# Reading a minibinder interface on an inhibitor I9 domain

The surface in question, on an inhibitor I9 domain-containing protein, is a face of β-strands bordered by a short loop and the C-terminal stretch. An 85-residue helical minibinder covers it. All structures and binding outcomes here are computational predictions, and none comes from an assay.

Target: MASYIVTFKDDASEDQIKAAKKQAVEQGAKITHEYSLIKGFAVEINDDAISTLEANENIKAIEKDGQASTC

Starting binder: SEFRRLLRRVLSPGLSPSAKMTALDEAANFFRRNVTSVRRARRRLNRFRRVARRMRGVNNPALRLFMSAANRVMKEALARLEAAQ

In silico complex, binder last:
Amino acid sequence: MASYIVTFKDDASEDQIKAAKKQAVEQGAKITHEYSLIKGFAVEINDDAISTLEANENIKAIEKDGQASTC
Amino acid sequence: SEFRRLLRRVLSPGLSPSAKMTALDEAANFFRRNVTSVRRARRRLNRFRRVARRMRGVNNPALRLFMSAANRVMKEALARLEAAQ
């Protein structure tokens, strides 16, 4: 699992954001932070499951959070 | 204070970018919920701007977006309080 930051387009509705969160959780993701300053959330999700979120037309960007520890 | 604690987290070298974004989000919410004195609000905004100057070189687009958004919402809240004076 890896941590990602998911941000949404400005015109994304709250229902569309909620649906994206639900879809991620159904694939085993954990929502770690929900932001109010911008439309988005932080999520822990398997790399193979992140592609489903990448296909979401309401998402503006998906960025890998922080450094994965390498040593 | 809670506001200062949250800003200290933003500057922490050991905190992940998402954790810093969470601290910024909480700091902005605290500011908005506690805008009751122009003098205190200006002092808090000045403290935030000192943090922002120290973060100017950060190479993380989302974190830069959060810094900008926090500045905007706090300025707006202060302006509303000043207009109500």

The binder initially makes contact through helices 2 and 4. Each variant is built on and compared with the template, meaning the best design so far. Target residues are labelled as such, and all others are the binder's.

## Helix 2 and the target's short loop

T22I+L65V changes a helix 2 threonine lying against target H33 and a helix 4 leucine against target I38. If both are introduced, the predicted verdict is essentially no change. I22 still meets target H33, V65 only grazes target I38, and D25 stops packing against target L37. The lost contacts seem to matter little.

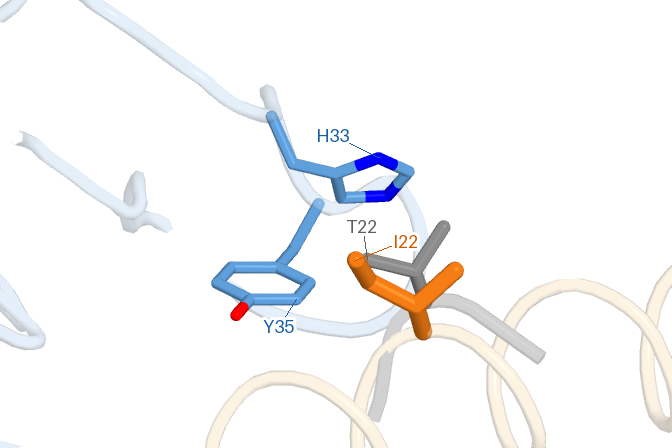
T22I beside target H33 and Y35, with the old side chain gray, the new one orange and target residues blue. These views use one predicted model apiece and draw its polar contacts as dashes; a bond that most other predictions lack is treated as absent in the text.

D25N alters an aspartate that rests against target Y35, S36 and L37, hydrogen bonding to the target's S36 side chain and S36 and L37 backbone. With D25N in place, modelled binding is about the same as the template's. Asparagine keeps those bonds, although N29 loses its own to target S36. The negative charge therefore looks dispensable.

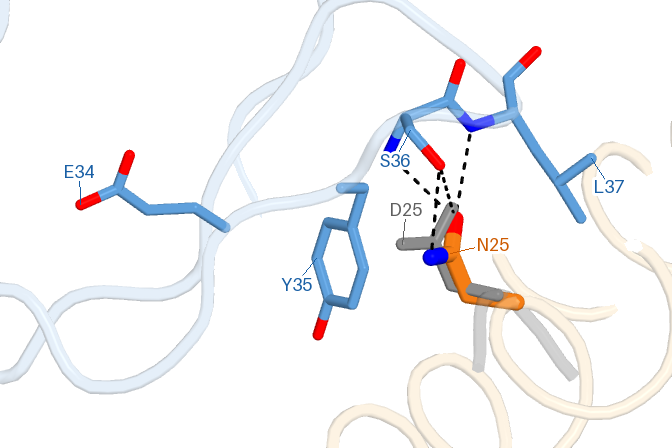
D25N with target E34, Y35, S36 and L37.

D25A+N29M replaces that aspartate along with the asparagine bonded to target S36. So here's the deal with this variant: it is predicted to bind worse. No reliable pose emerges. Neither new side chain can replace the old hydrogen bonds, a plausible cause, but their effects cannot be separated.

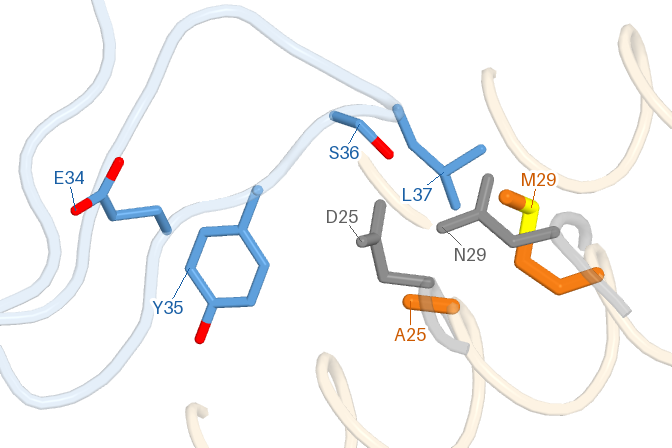
D25A+N29M with target E34, Y35, S36 and L37.

D25H puts a ring where aspartate meets the target loop's backbone. Flagging this one as probably looser than the template, by prediction. Histidine still bonds to target S36 and touches target L37, but the backbone bonds disappear, as does N29's bond. Since D25N tolerates the N29 loss, the backbone bonds are the likelier explanation.

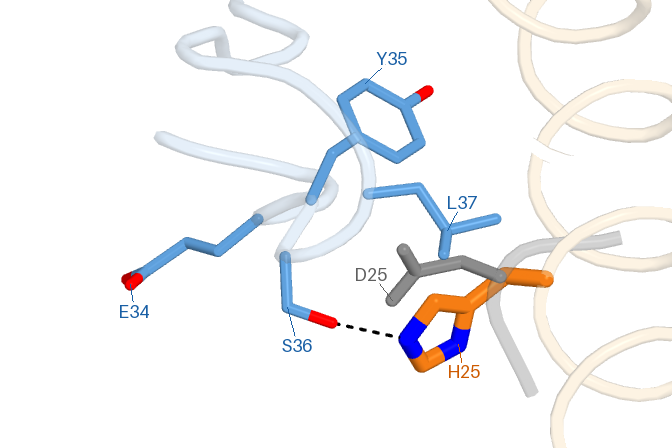
D25H with target E34, Y35, S36 and L37.

T22I now appears alone, at the threonine beside target H33. Following this mutation, the modelled complex is about equally stable. Isoleucine keeps the contact, suggesting that this template has no need for threonine's hydroxyl.

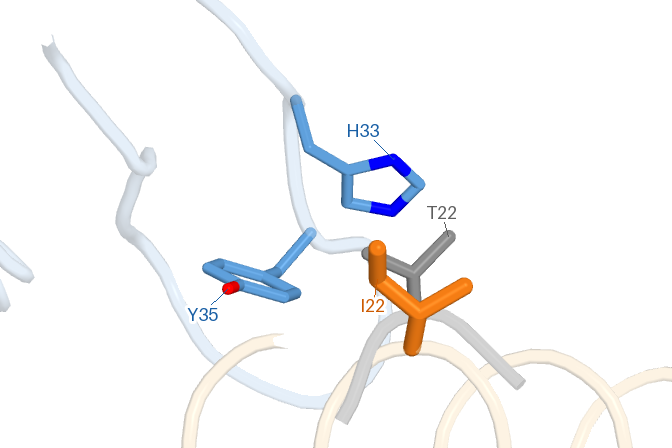
T22I with target H33 and Y35.

## The strand face and helix 4

M21H+R72L changes a helix 2 methionine sitting on target I5 and Y35, and a helix 4 arginine that just brushes target L37. This variant behaves, in prediction, as a severely compromised binder, with no dependable pose. A polar ring may suit that greasy patch poorly, though R72L could also contribute.

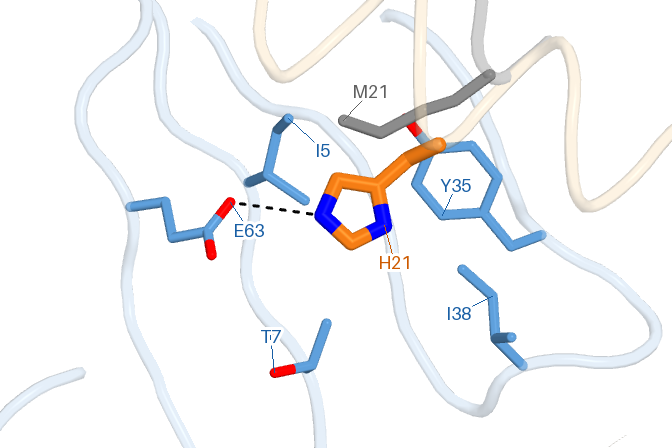
M21H with target I5, T7, Y35, I38 and E63.

S18R+F66R spans both helices. S18, early in helix 2, touches target I5 and hydrogen bonds to target D65, while F66 in helix 4 nestles against target Y35, L37 and I38. If both arginines are introduced, the computed verdict is major impairment. The binder cannot be placed with confidence. Burying charge is a likely problem, but this pair cannot apportion the blame.

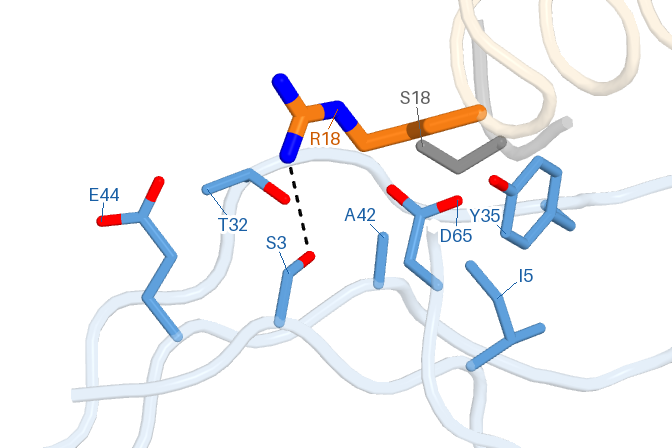
S18R with target S3, I5, T32, Y35, A42, E44 and D65.

S18M changes only that serine, which bonds to target D65 through both side chain and backbone. With S18M in place, predicted binding is stronger, and this becomes the template. Methionine keeps the backbone bond and extends the packing to target S3, Y4 and A42, which probably outweighs losing the hydroxyl. Nearby, T22 gains a hydrogen bond to target Y35, while M21 loses contact with that ring.

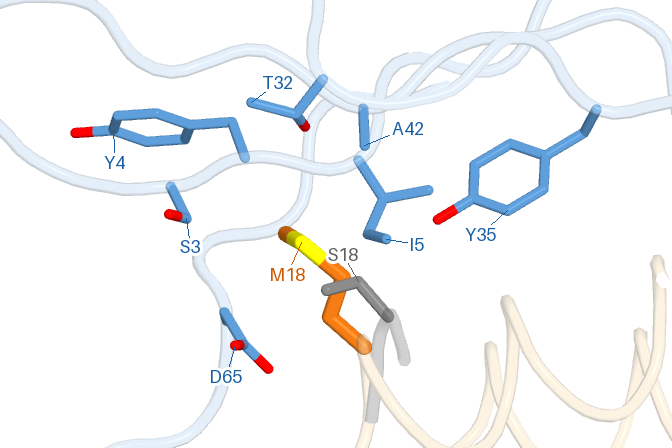
S18M with target S3, Y4, I5, T32, Y35, A42 and D65.

M18H swaps out the methionine now spread across those strands. Here's the deal with M18H: it is expected to bind worse. Histidine retains target Y4, I5 and D65 but misses target S3 and A42, so a flexible nonpolar chain apparently fits this surface better.

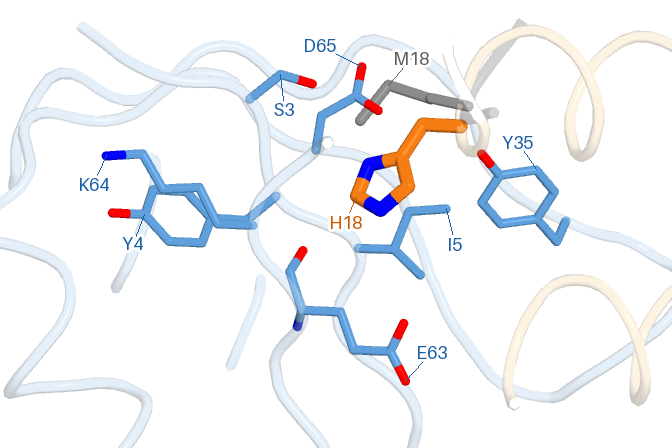
M18H with target S3, Y4, I5, Y35, E63, K64 and D65.

F66R, by itself, replaces the ring lying against target Y35, L37 and I38. Flagging F66R as probably far looser than the template in the model. Arginine hydrogen bonds to target T7 and still touches target Y35 and I38, but both it and D25 lose their packing against target L37. The new bond presumably cannot pay for placing a charge among hydrophobic side chains.

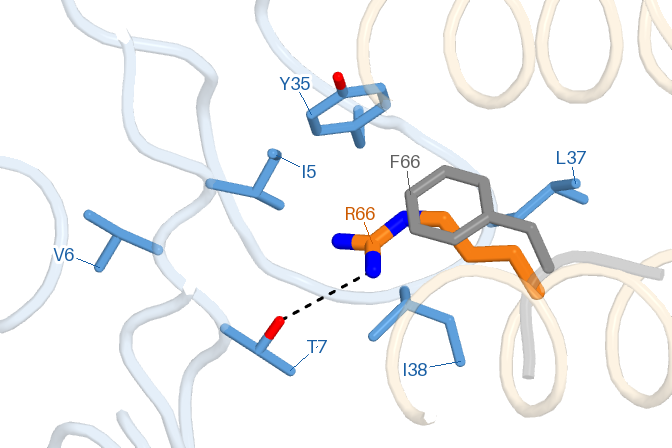
F66R with target I5, V6, T7, Y35, L37 and I38.

F66D puts the opposite charge in the same cluster. Following F66D, the complex is predicted to be less stable, though the drop is smaller than with arginine. Aspartate reaches only target L37. Together, these mutations suggest that the site prefers a large nonpolar group.

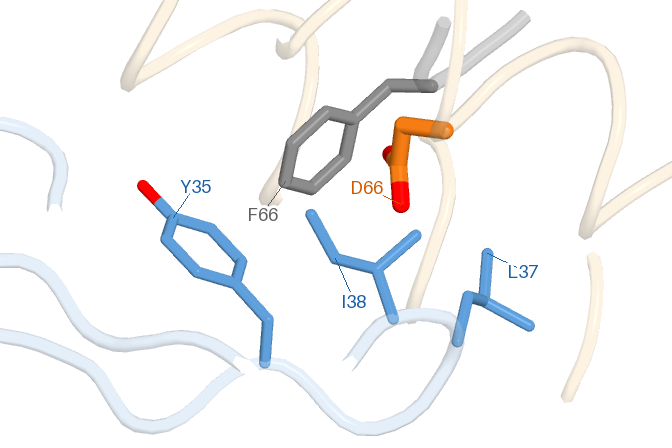
F66D with target Y35, L37 and I38.

## Back at the short loop

D25K replaces the aspartate that, in this template, bonds to target H33 and the backbone of target S36 and L37. The variant behaves computationally as a much poorer binder, and its pose is uncertain. Lysine is long and cannot accept hydrogen bonds from backbone NH groups, which may explain the loss.

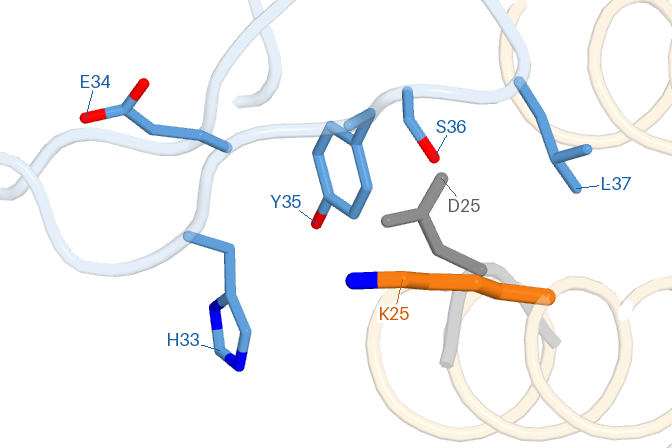
D25K with target H33, E34, Y35, S36 and L37.

T22S+D25S trims that same aspartate and the threonine contacting target H33 and Y35. If both serines go in, the predicted verdict is severe impairment. Each makes only marginal contact, the bonds to the loop backbone vanish, and F66 loses target L37. Serine is probably too short at position 25, although T22S may share responsibility.

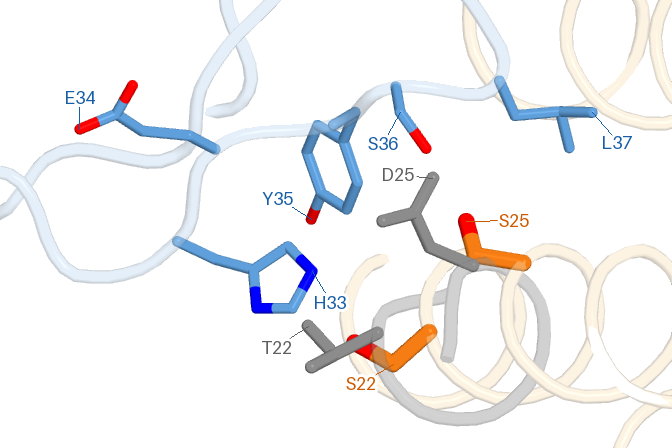
T22S+D25S with target H33, E34, Y35, S36 and L37.

L65M changes the leucine next to target I38. With it in place, computed binding roughly matches the template's. Methionine only skims target T7, I38 and K60. As with valine earlier, close packing here seems optional, and the template keeps leucine.

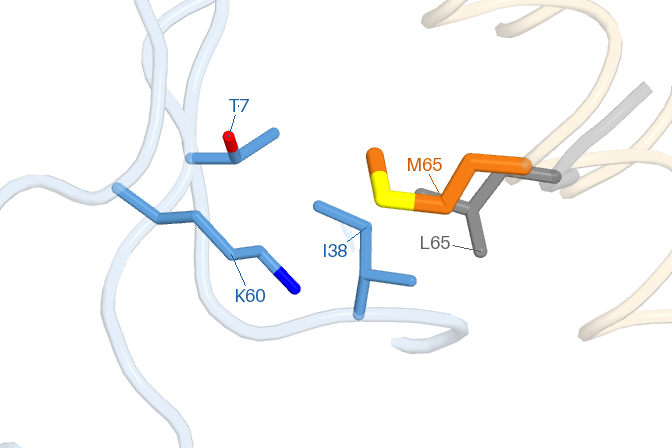
L65M with target T7, I38 and K60.

## Around the target's C-terminal stretch

P17A+N60S changes a helix 2 proline resting on target G66 and a loop asparagine with no consistent target contact. So here's the deal with this pair: it is predicted to bind better, and both mutations join the template. The A17 backbone hydrogen bonds to target D65 and the backbone of target G66, while S60 bonds to target E63. K20 and V58 pick up target A68, though T22 loses its contacts. Alanine has the backbone NH that proline lacks, which plausibly helps, but neither mutation is tested alone.

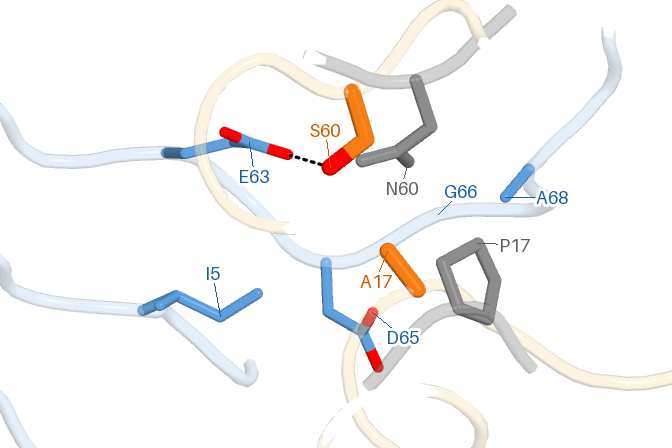
P17A+N60S with target I5, E63, D65, G66 and A68.

M21W enlarges the methionine that now touches both target I5 and Y35 again. Flagging M21W as probably far tighter, by prediction, so it becomes the template. Tryptophan keeps those contacts, reaches target E63 and hydrogen bonds to target Y35. T22 and D25 also re-engage that tyrosine, while a few contacts elsewhere drop away. The indole likely helps by combining a broad packing surface with a hydrogen bond donor.

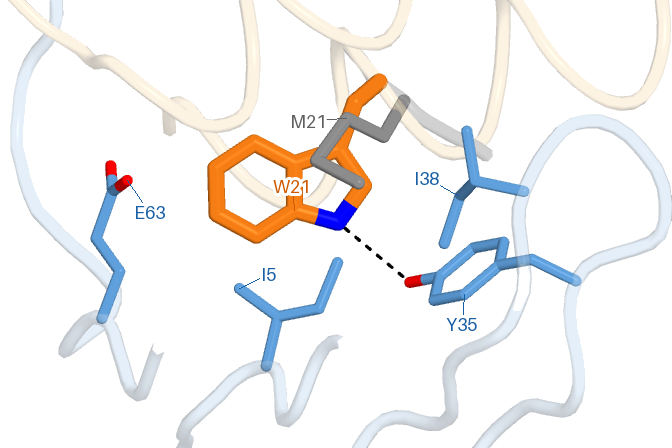
M21W with target I5, Y35, I38 and E63.

M18S+W21M restores the starting residues where methionine covers target S3, Y4, A42 and D65, and tryptophan covers target I5, Y35 and E63. Following these mutations, the modelled complex is less stable. S18 makes hydrogen bonds to target D65 and Y35 but packs only against target I5, while M21 lacks tryptophan's hydrogen bond and its reach to target E63. Reduced coverage of the strands is the likely cause, consistent with the single mutations.

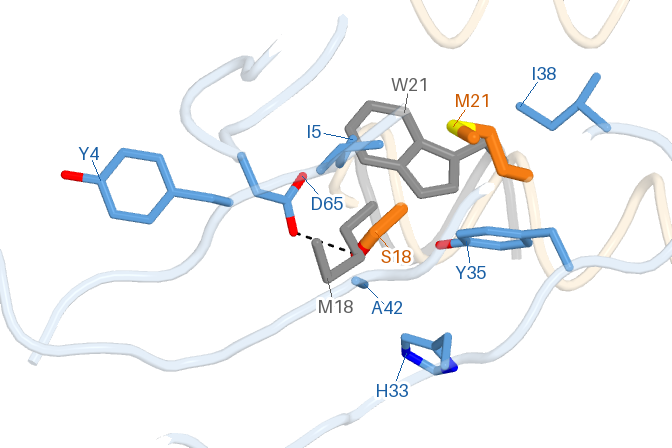
M18S+W21M with target Y4, I5, H33, Y35, I38, A42 and D65.

## The whole interface

The best design overall is P17A+S18M+M21W+N60S. It is predicted to bind far better than the start, with a confidently modelled interface.

Final binder: SEFRRLLRRVLSPGLSAMAKWTALDEAANFFRRNVTSVRRARRRLNRFRRVARRMRGVNSPALRLFMSAANRVMKEALARLEAAQ

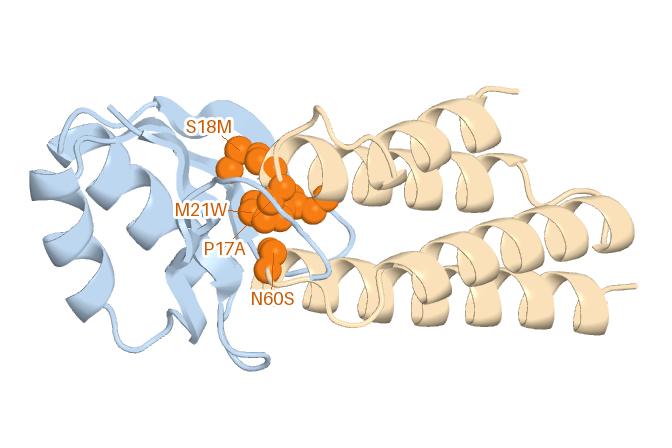
The final complex, with the target pale blue, the binder pale orange and side chains that differ from the start as orange spheres.

The predictions favor large, mostly nonpolar side chains over the strands and the adjoining loop: methionine at 18, tryptophan at 21 against target I5 and Y35, and phenylalanine at 66 against target Y35, L37 and I38. At 25, they favor aspartate or asparagine, an acceptor sized to meet the backbone of target S36 and L37. Alanine at 17 and serine at 60 are favored as a pair, bonding along target E63 to G66.

Positions 22 and 65 appear tolerant of the nonpolar swaps tried. The predictions argue against either charge at 66, histidine in place of M18, and histidine or lysine at 25. Alanine or serine at 25, histidine at 21 and arginine at 18 also look risky, though that evidence comes only from paired mutations.